# Side-chain swaps in a minibinder against Bcl-2-like protein 15

The binder covers a largely helical surface of Bcl-2-like protein 15 from Protacanthopterygii, where nonpolar side chains lie among polar and charged ones.

Target: MSPRDIEQQTFDIIRCFFEEEQNPVCNRKVYGGIESDGPGDDDGFDPVVIADKLRELGDDFEVKFIQPHIRKLQQAVADKAVEEFARTVDSLCAAQRTEVAPEMQLLRASMALGLYVKKTCPDLRATIQSCMTAFINTRLAGWITQQGGWDQVTMV

Starting minibinder: SPFRFFSREQRSLVRSFIMRLTRHRLEELLEQARETSDPRERRRLMREYYRVRRRYRRRFGNQ

Here is the predicted structure of the unmutated complex.
Amino acid sequence: MSPRDIEQQTFDIIRCFFEEEQNPVCNRKVYGGIESDGPGDDDGFDPVVIADKLRELGDDFEVKFIQPHIRKLQQAVADKAVEEFARTVDSLCAAQRTEVAPEMQLLRASMALGLYVKKTCPDLRATIQSCMTAFINTRLAGWITQQGGWDQVTMV
Amino acid sequence: SPFRFFSREQRSLVRSFIMRLTRHRLEELLEQARETSDPRERRRLMREYYRVRRRYRRRFGNQ
């Protein structure tokens, strides 16, 4: 097989790779893999099949190596934001004297911080919502359950 | 900004938190823009990045 044959096959494979989802029927006619019953049949080369295998290889690599790393990085970033939120809530409570239960103090401070950020920093809305949810689930959900649920802790 | 729930000392803590969280959001937007393969999504993320950065600089200077 000559170097020009490889170059033409590479061109056909890469073209199929980029065009497969747009016009698969048209691409099959161009590559002739369906009607390959002539003399000296060269069915050993099918750029559609090869492009599909290369696409599967790329998808498998993304799933196995790329996507888990991206999710891990995103989770580490989210975890840092939750740590900063919790540290700030703890500092707000420590800086204030109060006559309410410690968990009610934490709840009030976390809601006040969340509300302020929601109101004044629209760019942080999704981030602060995630922080509040994680904080409540980690630090307050047990206490809320012990009090008899959300209805009980929100009674005036 | 009116801080209905915060004393003077608490406002400093909240300001520091918002500054750090905004830096975090900016880093996140850059990472998302770098990782996406969709040019429309990349442009949308970069517009968001510059909008957030402008508000950050207005609120906190170059900190």
């Amino acid at each position: 097989m000559s170097p020009r044959d490889i170059e033409q096959q590479t061109f056909d494979i890469i073209r199929c790779f980029f065009e497969e989802e747009q016009n698969p029927v048209c691409n099959r006619k161009v590559y002739g893999g369906i009607e390959s019953d002539g003399p000296g049949d060269d069915d050993g080369f099918d750029p559609v099949v090869i492009a599909d295998k290369l696409r599967e290889l790329g998808d498998d690599f993304e799933v196995k190596f790329i996507q888990p790393h991206i999710r891990k990085l995103q989770q580490a970033v989210a975890d840092k934001a939750v740590e900063e939120f919790a540290r700030t809530v703890d500092s707000l409570c420590a800086a204030q004297r109060t006559e309410v239960a410690p968990e009610m103090q934490l709840l009030r401070a976390s809601m006040a911080l969340g509300l302020y950020v929601k109101k004044t920093c629209p760019d942080l809305r999704a981030t602060i919502q995630s922080c509040m949810t994680a904080f409540i689930n980690t630090r307050l959900a047990g206490w809320i359950t012990q009090q008899g649920g959300w209805d009980q802790v929100t009674m005036v | 900004s009116p801080f209905r729930f915060f004393s003077r000392e608490q406002r400093s803590l909240v300001r520091s938190f918002i500054m750090r969280l905004t830096r975090h959001r900016l880093e996140e937007l850059l990472e998302q823009a770098r990782e996406t393969s969709d040019p429309r999504e990349r442009r949308r993320l970069m517009r968001e990045y510059y909008r957030v950065r402008r508000r950050y600089r207005r609120r906190f200077g170059n900190q």

Every complex here is a computed model, and every binding outcome a prediction, not a measurement. Below, residues numbered up to 63 are the binder's, and higher numbers are the target's.

## Arginine 4 to lysine

The starting design has no reliable pose, so loop residue Arg4 has no known partners. Does lysine make the binder stickier? No, it is predicted to be about equally sticky, and its placement remains uncertain.

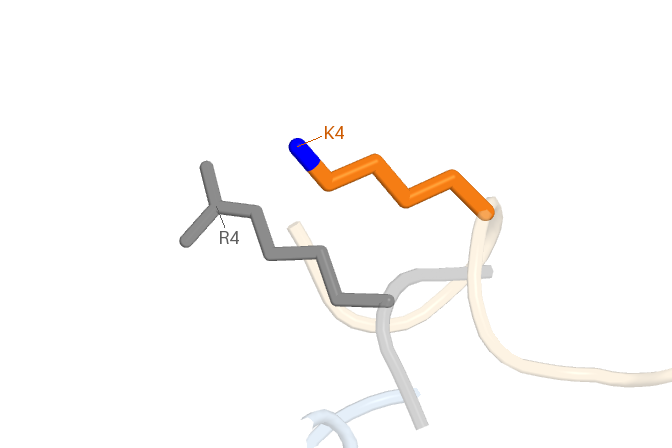
Arginine 4 (gray, overlaid on the new pose) to lysine (orange), with no target residue (blue in other close-ups) near enough to draw. The close-ups each come from a single predicted structure, whose polar contacts are dashed; the text counts only contacts that most of the models share.

## Glutamine 10 to methionine

Gln10, in the first helix, likewise has no assignable contacts. Does methionine reduce binding? No, predicted binding holds, still without a settled pose to interpret.

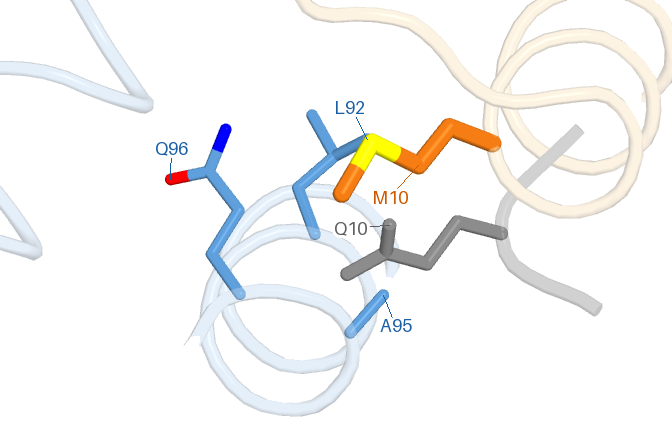
Glutamine 10 to methionine, beside target Leu92, Ala95 and Gln96.

## Isoleucine 18 to valine, glutamine 32 to arginine

Neither first-helix residue has known partners yet. Would adopting both swaps improve our hit? Yes, a predicted improvement, and both carry forward. A credible pose emerges, with Val18 against Tyr116 and Cys121, and Arg32 against Gln74. Either swap, or both, could be responsible.

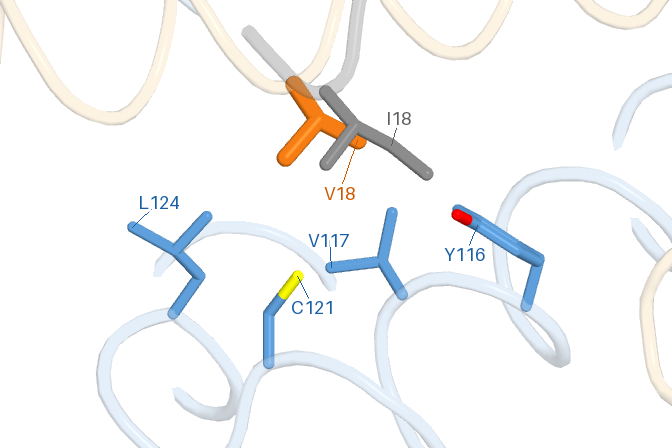
Isoleucine 18 to valine, beside target Tyr116, Val117, Cys121 and Leu124.

## Phenylalanine 17 to asparagine

Phe17, in the first helix, nestles among Glu84, Phe85, Thr88, Leu113 and Ile128. Does asparagine make the binder stickier? No, far less sticky in the model. The pose becomes uncertain, probably because a small polar amide cannot fill this mostly oily pocket.

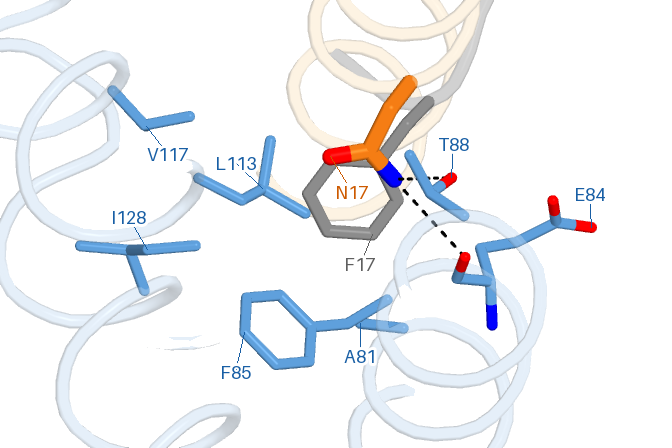
Phenylalanine 17 to asparagine, among target Phe85, Leu113 and Ile128.

## Phenylalanine 17 to tyrosine

This swap adds a hydroxyl to the ring that meets Phe85, Leu113 and Ile128. Does it reduce binding? Yes, predicted binding falls, though less than with asparagine. No dependable pose remains, suggesting that the pocket resists a polar group even on an aromatic ring.

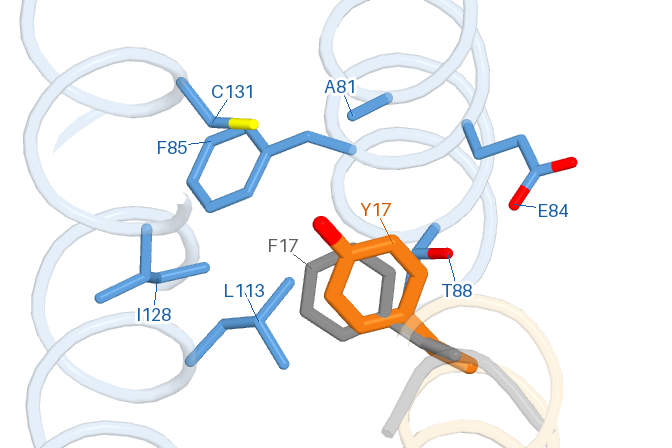
Phenylalanine 17 to tyrosine, among target Phe85, Ile128 and Cys131.

## Leucine 13 to glutamine, valine 18 to asparagine

On the first helix, Leu13 touches Ser91 and Leu92, while Val18 touches Tyr116 and Cys121. Would this mutant improve on the best design so far? No, it is a large predicted setback. The binder loses its clear placement, plausibly because amides replace greasy contacts, though neither swap is isolated.

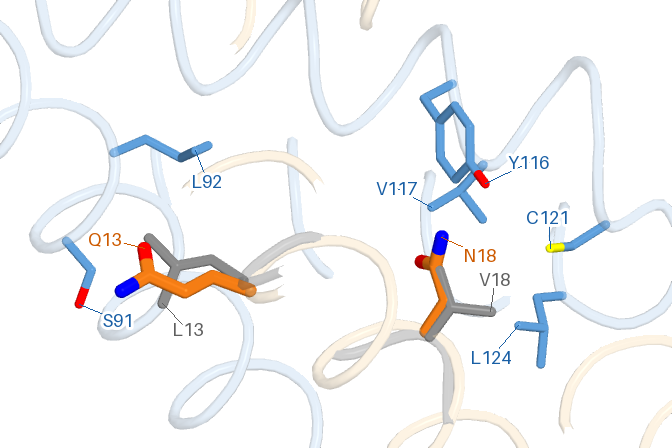
Leucine 13 to glutamine and valine 18 to asparagine, overlaid on the earlier pose near target Leu92, Tyr116 and Cys121.

## Phenylalanine 6 to methionine, leucine 13 to asparagine

Loop residue Phe6 rests against Leu92, Ala112 and Tyr116, and Leu13 against Ser91 and Leu92. Do these swaps make the binder stickier? No, it is predicted to be less sticky. The pose is unresolved. Poorer nonpolar cover around Leu92, from either swap, may be why.

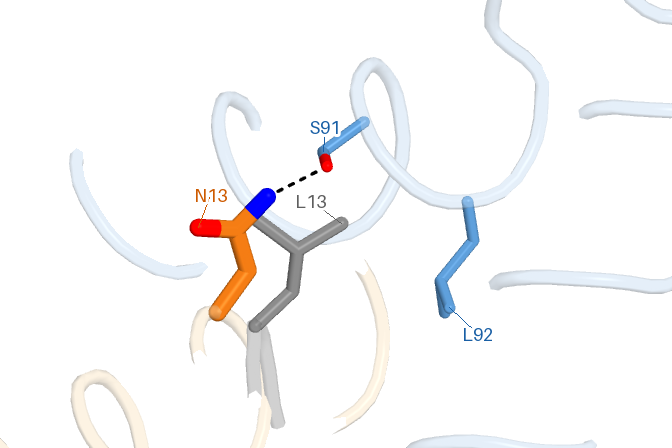
Leucine 13 to asparagine, beside target Ser91 and Leu92.

## Glutamate 31 to isoleucine

Glu31, late in the first helix, leans on Leu73. Does isoleucine reduce binding? No, it greatly increases predicted binding and is kept. Ile31 meets Leu73 and Gln74, and a branched hydrocarbon probably suits that leucine better than a charge does. The pose also shifts: His24 reaches Ala81, Glu27 meets Val77 and Glu35 hydrogen-bonds to Gln74, while Arg59 loses its hydrogen bonding to Thr120.

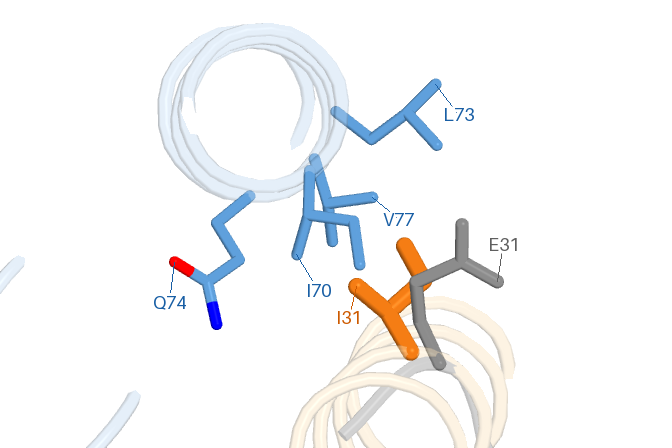
Glutamate 31, overlaid on the new pose, to isoleucine, beside target Leu73 and Gln74.

## Phenylalanine 17 to aspartate, glutamate 35 to phenylalanine

Phe17's pocket now includes Val117, and farther along the helix Glu35 touches Ile70 and hydrogen-bonds to Gln74. Would this mutant improve our hit? No, the prediction is a severe setback, with no trustworthy pose. Burying a charge at 17 is the likely culprit given earlier swaps there, but Phe35 may contribute.

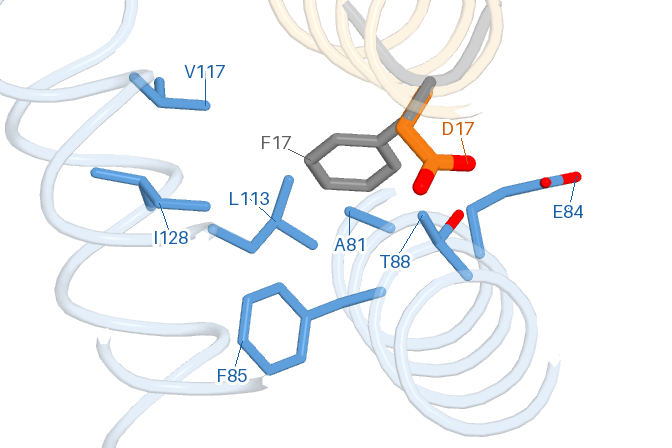
Phenylalanine 17 to aspartate, overlaid on the earlier pose among target Phe85, Leu113 and Val117.

## Histidine 24 to aspartate

His24, midway along the first helix, lies against Lys80 and Ala81. Does aspartate make the binder stickier? No, less sticky, by prediction. Asp24 forms a salt bridge with Lys80, but other contacts rearrange, including Arg25 leaving Leu124. The bridge may not repay the cost of stripping water from a carboxylate.

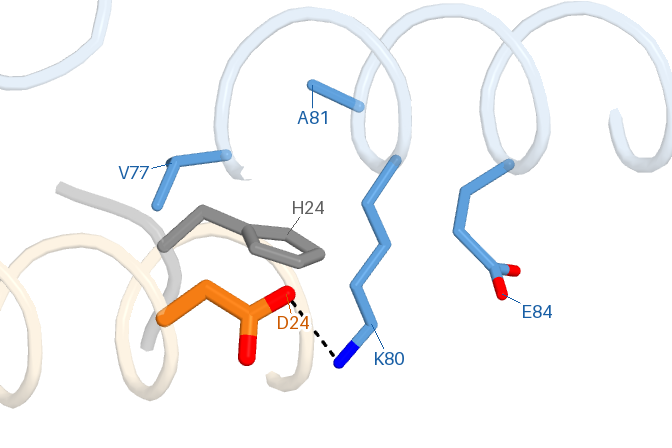
Histidine 24 to aspartate, beside target Lys80 and Ala81.

## Arginine 20 to tyrosine

First-helix Arg20 forms a salt bridge with Glu84, close to the like-charged Arg87. Does tyrosine reduce binding? Yes, predicted binding drops sharply. Tyr20 touches Glu84 and Lys80 and hydrogen-bonds to the latter's backbone, which apparently cannot replace the charge pairing. Ile31 also slips off Leu73.

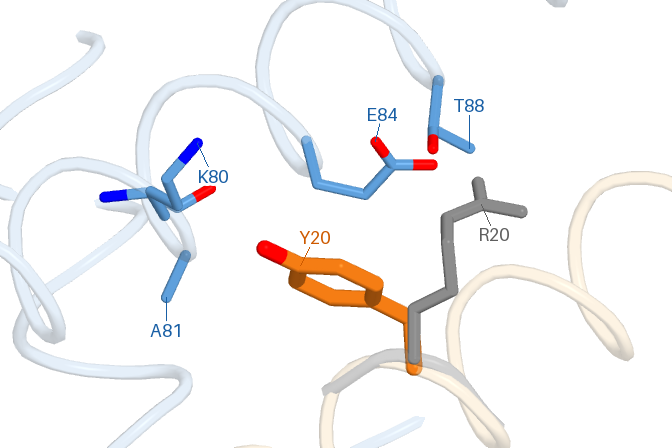
Arginine 20 to tyrosine, beside target Lys80 and Glu84.

## Histidine 24 to isoleucine

His24 still sits against Lys80 and Ala81. Would trading the best design so far for the isoleucine mutant improve our hit? Yes, a predicted improvement, and it carries forward. Ile24 keeps both neighbors and adds Val77, while Glu27 leaves Val77 for a salt bridge with Lys80. This patch seems to prefer a nonpolar partner.

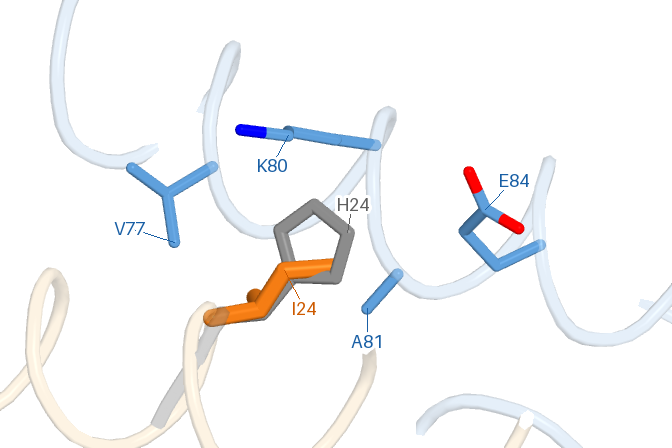
Histidine 24 to isoleucine, beside target Val77, Lys80 and Ala81.

## Isoleucine 31 to tryptophan

Ile31 contacts Leu73 and Gln74. Does tryptophan make the binder stickier? No, it is computed to be less sticky. Trp31 additionally reaches Val77, but Glu35 loses its hydrogen bond to Gln74 and Arg20 its packing against Glu84. The bulky ring may nudge the helix out of place.

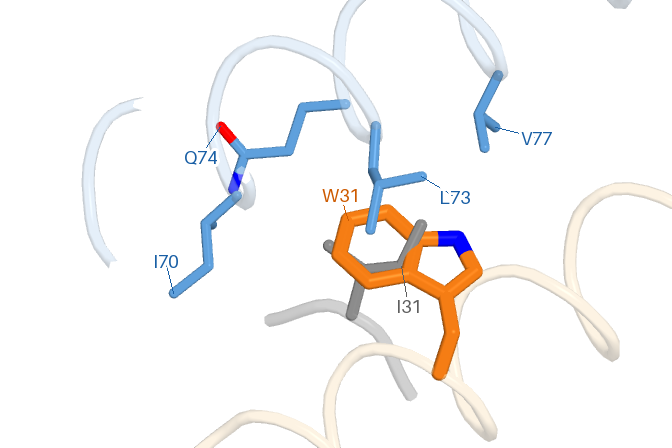
Isoleucine 31 to tryptophan, beside target Leu73, Gln74 and Val77.

## Arginine 25 to lysine

Arg25, in the first helix, lies along Leu124. Does lysine reduce binding? No, modeled binding holds, and arginine stays. Lys25 also touches Leu124, presumably because both offer a stretch of hydrocarbon.

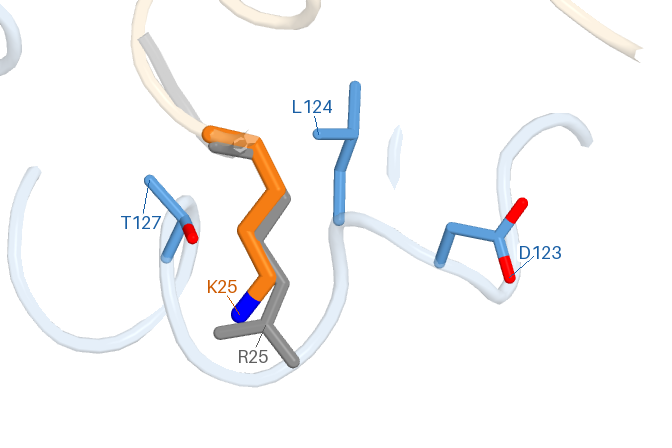
Arginine 25 to lysine, beside target Asp123, Leu124 and Thr127.

## Phenylalanine 3 to tryptophan

Phe3, in the opening loop, touches Tyr116. Would switching to tryptophan improve our hit? No, it is predicted to be a lateral change and is not kept. Trp3 meets the same tyrosine, so the larger ring seems to add little.

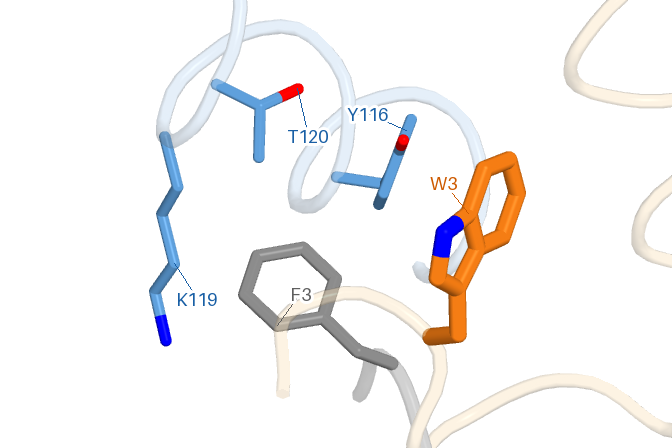
Phenylalanine 3 to tryptophan, beside target Tyr116, Lys119 and Thr120.

## Isoleucine 24 to methionine

Ile24 covers Val77, Lys80 and Ala81. Does methionine make the binder stickier? No, about equally sticky in the model, so isoleucine stays. Met24 exchanges Val77 for Glu84, and Glu27 gives up its salt bridge to touch Val77. Nonpolar character may matter more here than exact shape.

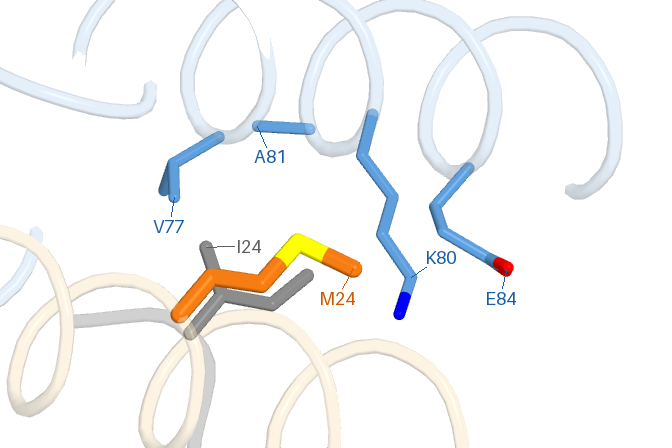
Isoleucine 24 to methionine, beside target Val77, Lys80, Ala81 and Glu84.

## Glutamate 27 to proline

Glu27, within the first helix, pairs with Lys80. Does proline reduce binding? Yes, it reduces predicted binding. Pro27 makes no lasting contact with the target. Since the Met24 mutant loses the same bridge without evident cost, proline's tendency to disrupt helices is the likelier cause.

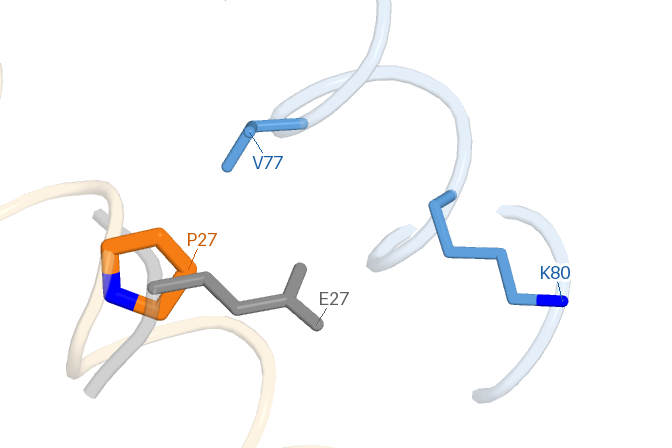
Glutamate 27 to proline, beside target Val77 and Lys80.

## What this target wants

The best design overall combines isoleucine 18 to valine, histidine 24 to isoleucine, glutamate 31 to isoleucine and glutamine 32 to arginine. It has a well-defined modeled interface and is predicted to bind far better than the start.

Final design: SPFRFFSREQRSLVRSFVMRLTRIRLEELLIRARETSDPRERRRLMREYYRVRRRYRRRFGNQ

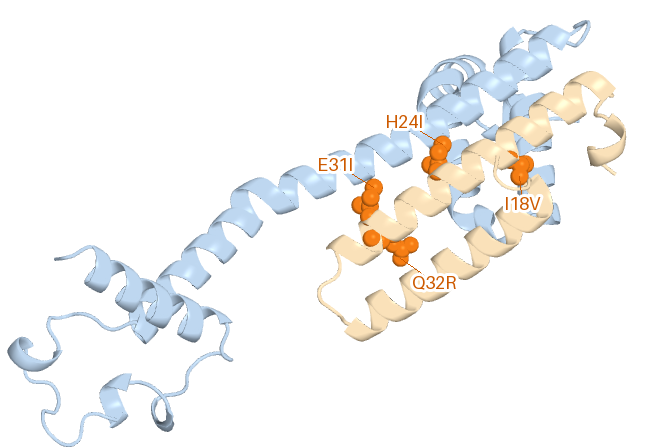
The final complex, with the target pale blue, the binder pale orange and the changed side chains as orange spheres.

The predictions favor a helix with a mostly nonpolar face. At its center, Phe17 fills the pocket lined by target Phe85, Leu113, Val117 and Ile128. Position 24 suits isoleucine or methionine, and position 31 a compact isoleucine against Leu73. Phe6, Leu13 and Val18 appear to extend this face, though each is tested only in paired swaps, and either aromatic tried at 3 serves against Tyr116.

Around that face, the models favor arginine at 20 near Glu84 and accept arginine or lysine at 25. They also place Glu35 by Gln74 and second-helix Arg55 by Asp123, contacts whose individual worth is untested. They disfavor polar groups at 17, tyrosine at 20, aspartate at 24, proline at 27, and glutamate or bulky tryptophan at 31.